Q: Which surface does this minibinder cover? The target is the [ribosomal protein bS18]-alanine N-acetyltransferase from Colwelliaceae.

Target sequence: MSKPCLQNFSKSDAETIYAIETASNPFPWSKKTLLSCIGGRYITRQLTVNDVVVGFYVGDLVIDEFTLMEICVHPESQGKGYGQLLLTDFLAMAKQKQVVTCHLEVRSKNIAAQMLYMKNGFIQVHRRTGYYPAAIGYEDAIVMSLSL

Starting binder, 77 residues: MTLLAFLEATGDEYIKNFMLRRYDKMVEARRKELRAAGGEVTEASDAEIKAEVAKQSLADAKRFVNHFGGLYKYLLQ

The predicted pose of the binder on its target:
């Protein structure tokens, strides 16, 4: 019986995580950026199904504030509720670490992700003009926050 | 370049305030660590804490902005 599993990932997992990042994000992090966000204050979690990594997130924990820096589900594994599983784990980790506020940014055109975040209690608190690169020019970021 | 000068250059008041609040929390965490280790927060030790945290916060801000901020990337080029 397959069971989704959330577990920490480390720098030794970077090649596998980077493959998911590049497959799912049309403007991906560099590998250098990914490596710089593993260890220390970062909380880095991968989701496995049948021992295959299908998604991950990177959280930046500073005292009592926790920022979702990146969240990805491999395209071939999308549409199966794995984004919600990753977000649920992020929020559980926030509570475990006694976080009072969670933060994230999301593309203004990514309505599906915004709906997922709102369903989990996030609200829009700011809009950053031209924050994300796009095929033509730039796209705004919606900044969202959740008070715990 | 100082942390404040860098954040002012972003032109985004929300992000500036977010990063400055983060800086303040990191300074207070370092003060608490010093007290817990039996040390005293003096004018000299507080200045050292602030300088150390400002250096780290500037590095974080550059990574954070370069990764997420297309607008700021233009300012750095």
């Amino acid at each position: 019986m397959s069971k989704p599993c959330l577990q920490n990932f480390s720098k030794s997992d970077a090649e596998t995580i980077y493959a998911i990042e590049t497959a799912s994000n049309p403007f991906p992090w560099s590998k250098k950026t990914l490596l710089s966000c593993i260890g220390g204050r970062y909380i880095t979690r991968q989701l496995t199904v049948n021992d295959v990594v299908v998604g991950f997130y990177v959280g930046d924990l500073v005292i009592d504030e926790f920022t979702l820096m990146e969240i990805c589900v491999h395209p071939e594994s999308q549409g199966k509720g794995y984004g919600q599983l990753l977000l649920t784990d992020f929020l559980a980790m926030a509570k475990q670490k006694q976080v009072v506020t969670c933060h994230l940014e999301v593309r203004s055109k990514n309505i599906a992700a915004q709906m997922l975040y709102m369903k989990n209690g996030f609200i829009q608190v700011h809009r950053r003009t031209g924050y994300y690169p796009a095929a033509i020019g730039y796209e705004d970021a919606i900044v969202m926050s959740l008070s715990l | 370049m100082t942390l404040l000068a860098f954040l002012e250059a972003t032109g985004d008041e929300y992000i500036k305030n977010f990063m400055l609040r983060r800086y303040d929390k990191m300074v207070e965490a370092r003060r608490k660590e010093l007290r817990a280790a039996g040390g005293e927060v003096t004018e000299a030790s507080d200045a050292e804490i602030k300088a150390e945290v400002a250096k780290q916060s500037l590095a974080d801000a550059k990574r954070f902005v370069n990764h997420f901020g297309g607008l700021y990337k233009y300012l750095l080029q």

A: It covers a stretch of the target's strands, including Val62, Met69 and Val143, along with neighboring loops and a helix bearing Thr33. The binder meets this surface mainly through its second and third helices. All structures and binding changes here are computed by a model rather than measured.

Q: Call the best design so far the incumbent, and compare each variant with it. What does Y14T do?

A: Predicted affinity is much lower. Binder Tyr14, in helix 2, rests against target Val125, His126 and Val143. Threonine is probably too small to cover that patch, and the variant cannot be placed reliably.

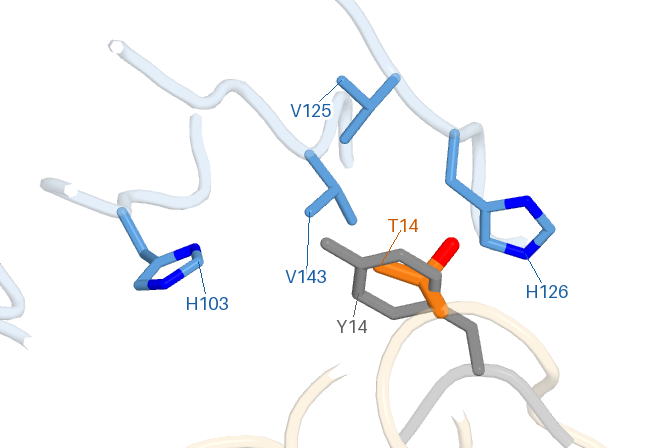
Y14T near target Val125, His126 and Val143, with the old side chain gray, the new one orange and target residues blue. In every panel, a dashed line is a polar contact in that particular model; the text counts only contacts that most of the models share.

Q: What about F64Y, in helix 3?

A: Predicted affinity is about the same, so the start remains the incumbent. Both rings touch target Met69. Tyrosine adds a hydrogen bond to target Asp60 and a backbone one to Tyr131 as the pose shifts, without evident benefit.

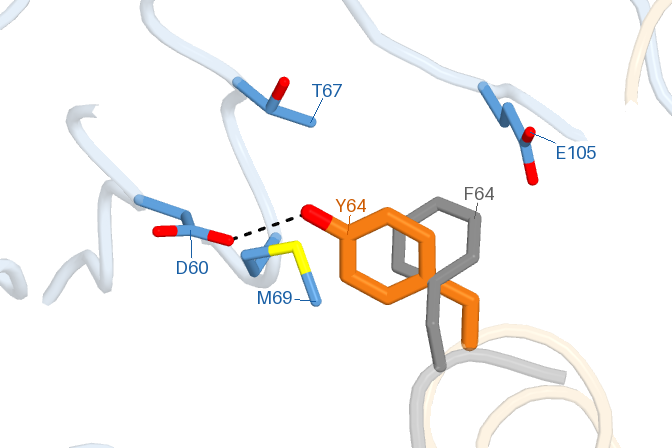
F64Y beside target Asp60, Thr67 and Met69.

Q: And R63E?

A: It is predicted to bind better and is carried forward. Binder Arg63, in helix 3, hydrogen-bonds to target Tyr42 but sits near the similarly charged Arg41. Glutamate bonds to target Thr33 instead, and the shifted pose brings binder Phe64 against target Trp29, Thr33 and Cys37. Reduced repulsion or the new packing may account for the gain.

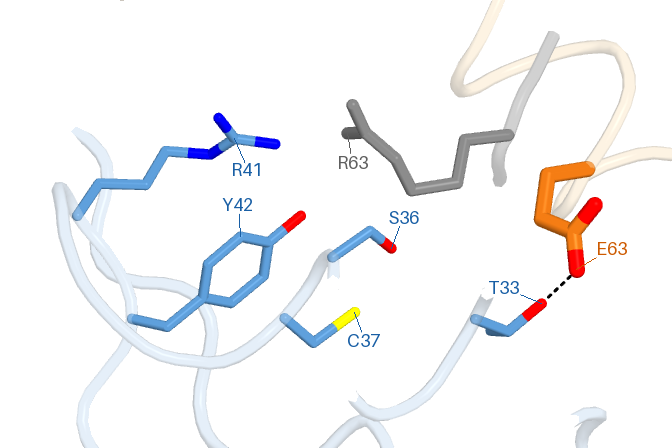
R63E among target Thr33, Arg41 and Tyr42.

Q: How do K25E and F64Y fare together?

A: They are expected to reduce affinity sharply, and no dependable pose emerges. Binder Lys25, in helix 2, forms salt bridges with target Asp64 and Glu65, which would likely repel glutamate. The tyrosine may share the blame.

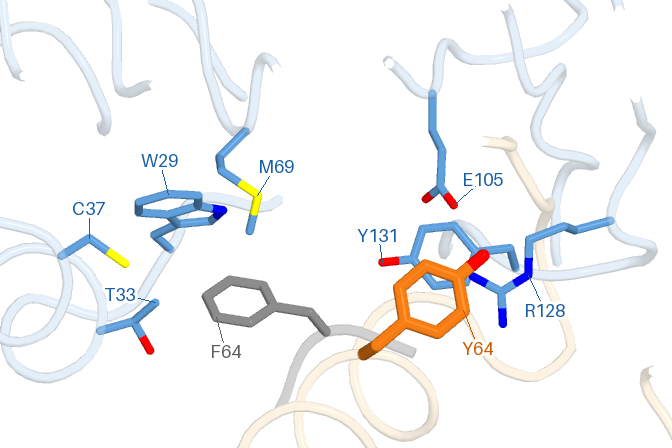
F64Y laid onto the earlier design's pose, near target Trp29, Cys37 and Met69.

Q: What follows from I15Y with G69Y?

A: Predicted affinity is lower. Binder position 15, in helix 2, loses its contact with target Arg128, while the new Tyr69 in helix 3 picks one up. The binder shifts, and its Glu63 lets go of target Thr33. The substitutions' effects cannot be separated.

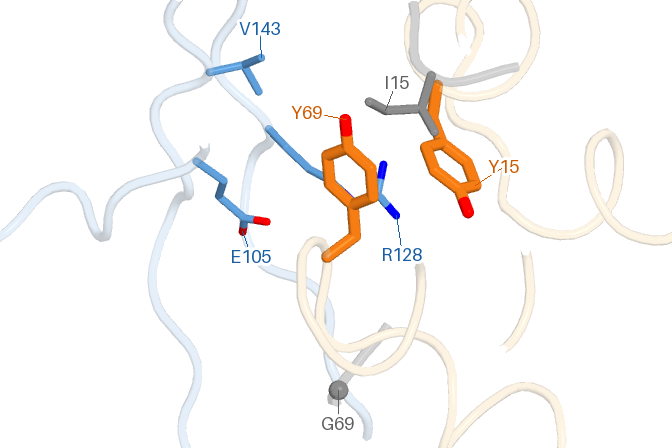
G69Y and I15Y near target Arg128, with the old binder laid onto the new pose.

Q: What does F64Y alone do on this incumbent?

A: It is predicted to bind worse. Tyrosine hydrogen-bonds to target Asp60 but gives up phenylalanine's contacts with Trp29, Thr33 and Cys37. The bond apparently does not repay the lost packing.

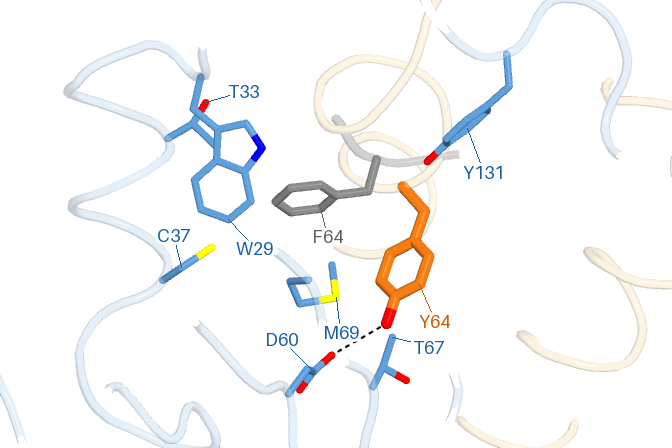
F64Y with target Trp29, Thr33, Cys37 and Asp60.

Q: And K32V with V65W?

A: Predicted affinity is higher, and both join the incumbent. In helix 3, binder Trp65 keeps valine's backbone hydrogen bond to target Arg128 and also reaches Met69 in a shifted pose. The larger ring plausibly buries more nonpolar surface. Binder position 32, in helix 2, has no lasting target contact either way, though it may still contribute.

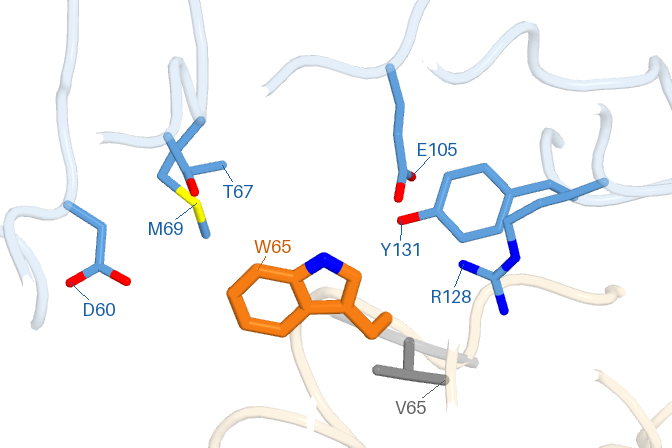
V65W near target Met69 and Arg128.

Q: What happens with D12N, Y14V and R22Y?

A: This variant is predicted to bind far worse and has no trustworthy pose. It removes the charges behind two salt bridges, binder Asp12 to target Arg128 and binder Arg22 to target Asp60, along with the binder's Tyr14 ring. Any of these losses could matter.

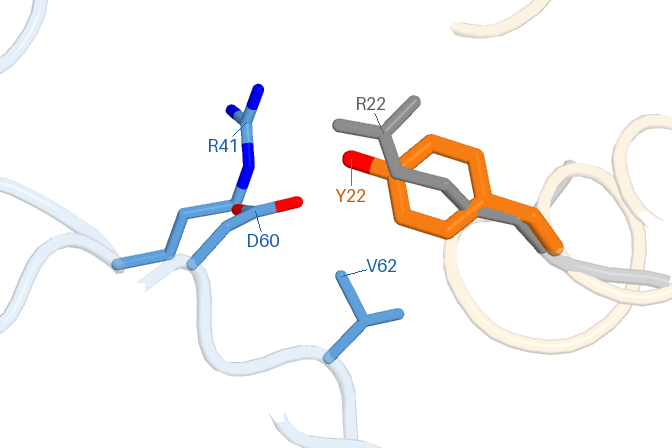
R22Y laid onto the earlier design's pose, beside target Arg41, Asp60 and Val62.

Q: How about I15F, E63K and H67I?

A: Together they are expected to enhance affinity, and all are kept. As the pose shifts, binder Lys63 trades target Thr33 for hydrogen bonds to Ser36 and Tyr42 and contact with Cys37. Binder Ile67, in helix 3, settles against target Trp29, Thr33 and Met69, where histidine had no steady hold. Binder Phe15 touches target Arg128, as isoleucine did. No substitution can claim sole credit, but a positive charge at 63 is evidently acceptable.

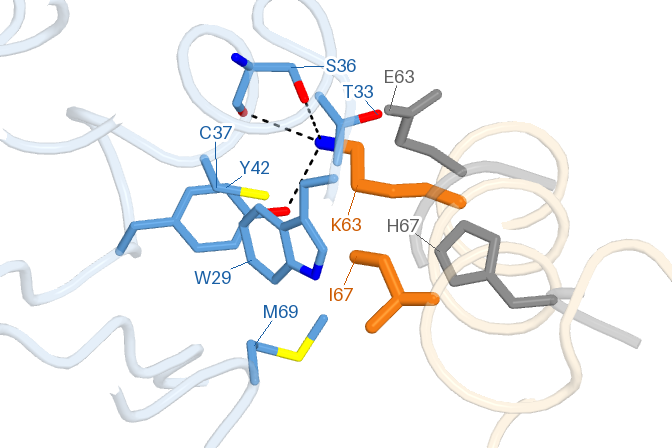
H67I and E63K near target Trp29, Ser36 and Tyr42, with the old binder laid onto the new pose.

Q: What does D12Y do?

A: It lowers predicted affinity. From a binder loop, Asp12 hydrogen-bonds to target His126 and pairs with Arg128's positive charge. Tyrosine touches both but makes neither polar interaction, suggesting that bulk is a poor replacement here.

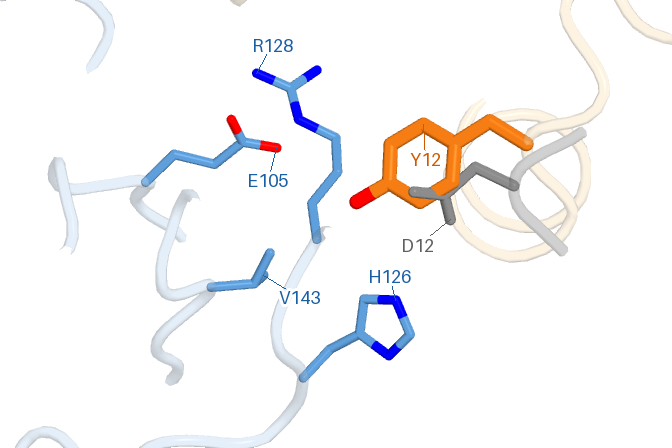
D12Y beside target His126 and Arg128.

Q: And R22P?

A: The variant is predicted to bind worse. Proline still touches target Val62 but loses the salt bridge to Asp60. It may also distort helix 2, which would fit binder Asp12 and Tyr14 losing some contacts.

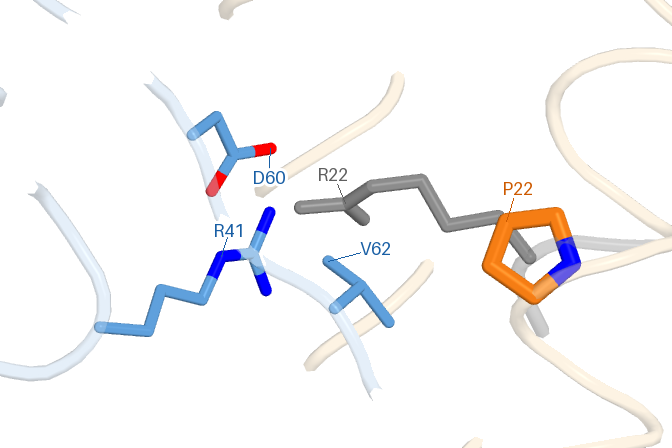
R22P near target Arg41, Asp60 and Val62.

Q: What about R22L?

A: Predicted affinity is higher, making this the incumbent. Leucine also forfeits the salt bridge, but lies against target Val62 and Glu65 and removes a positive charge near Arg41. Proline removes that charge too, so leucine's advantage probably involves its packing and its ease in a helix.

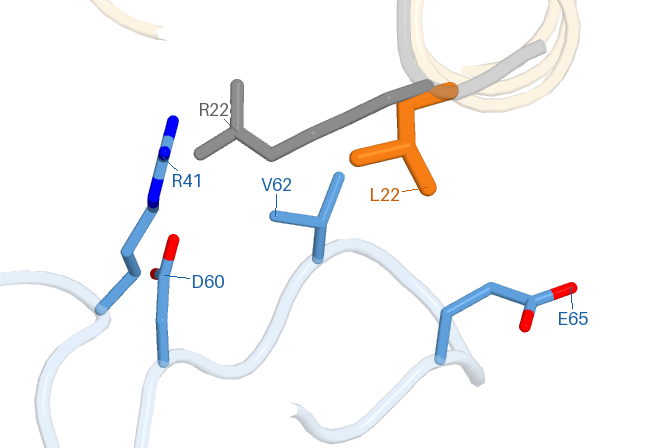
R22L near target Arg41, Val62 and Glu65.

Q: How do Q56V, W65A and L76F fare?

A: Predicted affinity falls steeply, leaving the pose uncertain. Binder Trp65 now leans on target Arg128 and Tyr131, while binder Gln56 and Leu76, in helices 3 and 4, only graze the target. Losing the large ring is the likeliest cause, though it is not isolated.

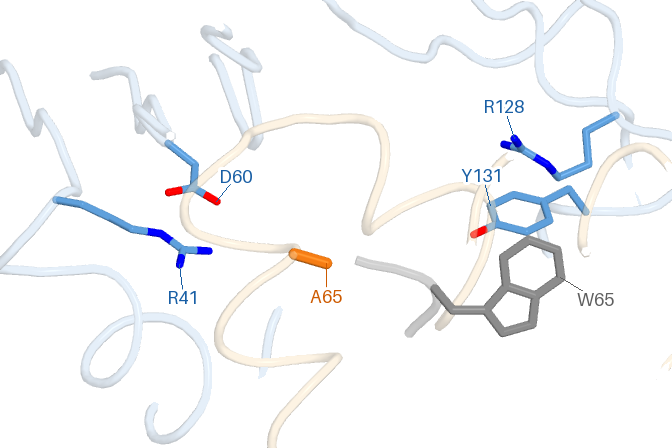
W65A laid onto the earlier design's pose, near target Arg128 and Tyr131.

Q: And D12Q, Y14T and A29Y?

A: They are expected to reduce affinity greatly. Binder Gln12 bonds to the target's Thr129 backbone but lacks the Arg128 salt bridge. Binder Thr14 hydrogen-bonds to target Arg128 but leaves Val125 and Val143. Binder Tyr29 makes fuller contact with target Ile63 than alanine does, apparently too little to compensate.

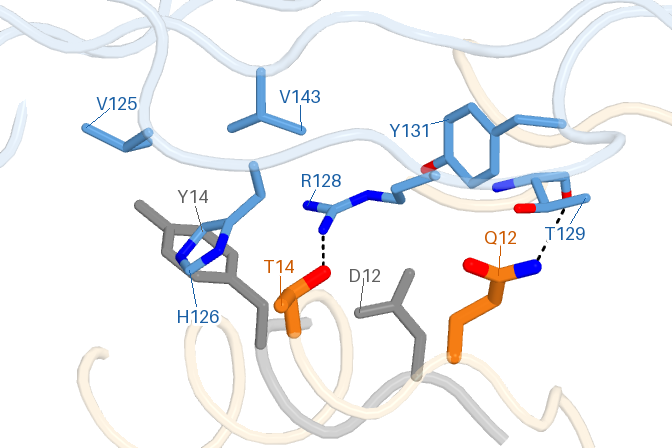
Y14T and D12Q among target Val125, His126, Arg128 and Thr129.

Q: What does F64Y do in the present background?

A: Here it is predicted to bind better, and it is kept. Binder Phe64 already lies against target Asp60, Thr67 and Met69. Tyrosine retains those contacts and adds a hydrogen bond to that aspartate. The same substitution is neutral or harmful in earlier backgrounds, so the hydroxyl seems to pay only once the ring is suitably seated.

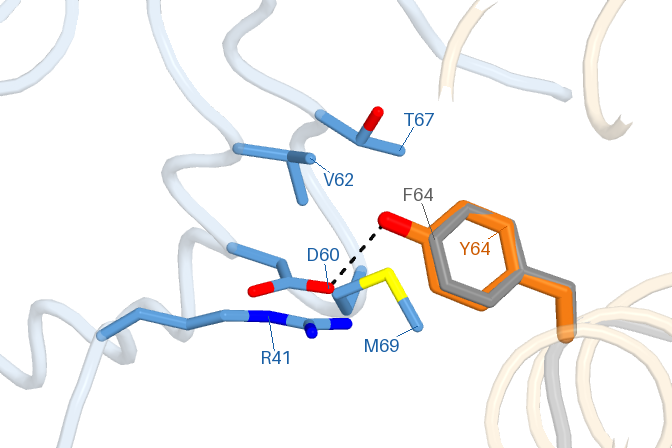
F64Y with target Asp60, Thr67 and Met69.

Q: What about F15I with L22S?

A: Predicted affinity is much lower. Binder Ser22 only skims target Val62, losing leucine's packing there and on Glu65. Binder Ile15 touches target Arg128, but binder Asp12 loses its salt bridge in the shifted pose. The small, polar serine is a plausible cause, though both substitutions may count.

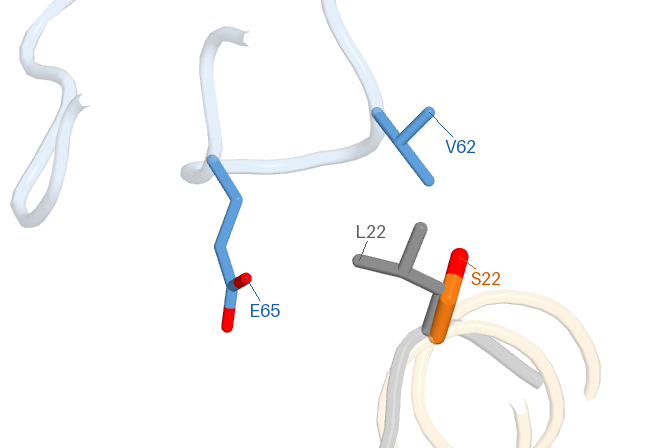
L22S beside target Val62 and Glu65.

Q: And F68R?

A: Predicted affinity is essentially unchanged, so the incumbent stays. Binder Phe68, in helix 3, covers target Thr67, Met69 and Glu105. Arginine instead reaches the target's Tyr131 backbone with a hydrogen bond and touches Pro133, perhaps an even trade.

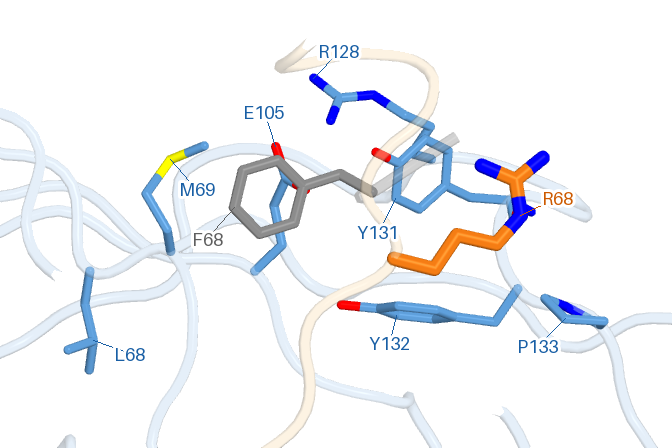
F68R among target Met69, Glu105, Tyr131 and Pro133.

Q: How does M26L with L71K compare?

A: It is predicted to bind about equally well and is not adopted. In helix 2, leucine makes the same nonpolar contacts as methionine, with target Val62 and Ile63. Binder position 71, in helix 4, only brushes a target loop either way.

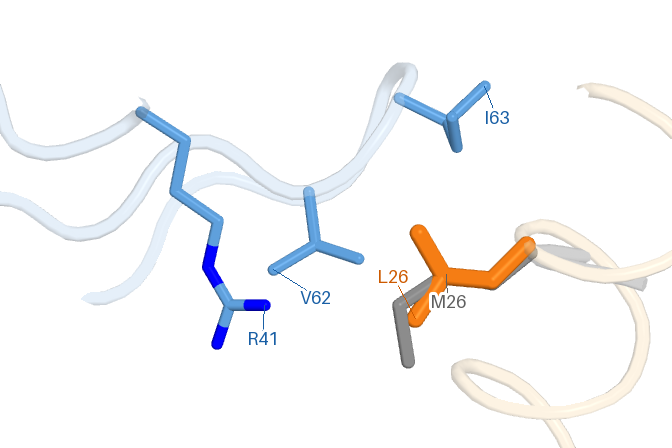
M26L near target Val62 and Ile63.

Q: What does F15Y do?

A: It leaves predicted affinity about level, and phenylalanine stays. Either ring makes only glancing contact with target Arg128, so the hydroxyl probably has little to engage.

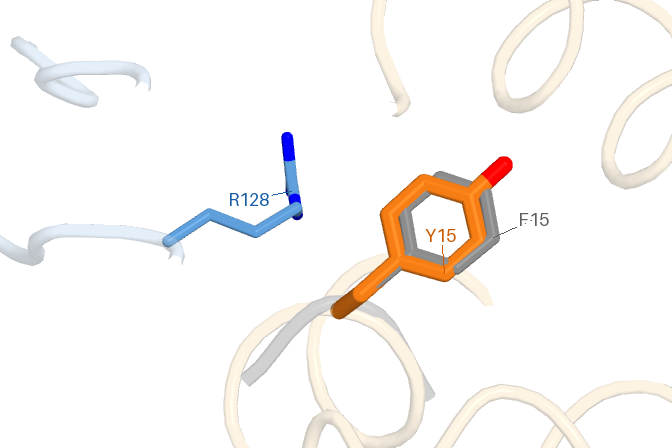
F15Y beside target Arg128.

Q: Where does that leave the design?

A: The best overall carries I15F, R22L, K32V, R63K, F64Y, V65W and H67I. It is predicted to bind far better than the start, with a confidently modelled interface.

Its sequence: MTLLAFLEATGDEYFKNFMLRLYDKMVEARRVELRAAGGEVTEASDAEIKAEVAKQSLADAKKYWNIFGGLYKYLLQ

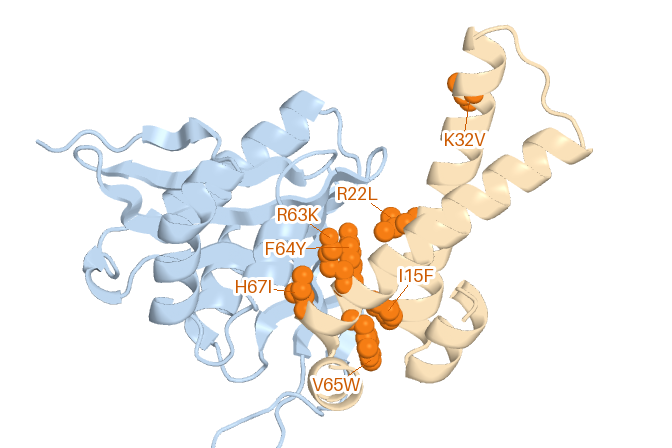
The final complex, with the target pale blue, the binder pale orange and side chains that differ from the start as orange spheres.

Q: What does this target want from a binder?

A: The predictions favor an aspartate at binder position 12 for target His126 and Arg128, and a tyrosine at 14 to cover Val125 and Val143. Along helix 2, they favor leucine at 22 and a nonpolar residue at 26 near target Val62, with binder Lys25 facing the target's acidic Asp64 and Glu65.

In helix 3, they favor a hydrogen-bonding side chain at 63 and tyrosine at 64, provided its ring already sits by target Asp60. Tryptophan at 65 and isoleucine at 67 supply packing, although their support comes from combined substitutions. Position 68 accepts phenylalanine or arginine.

They weigh against shrinking Tyr14, removing the charge at 12 or putting proline at 22. With less certainty, they also disfavor serine at 22, an acid at 25 and alanine at 65.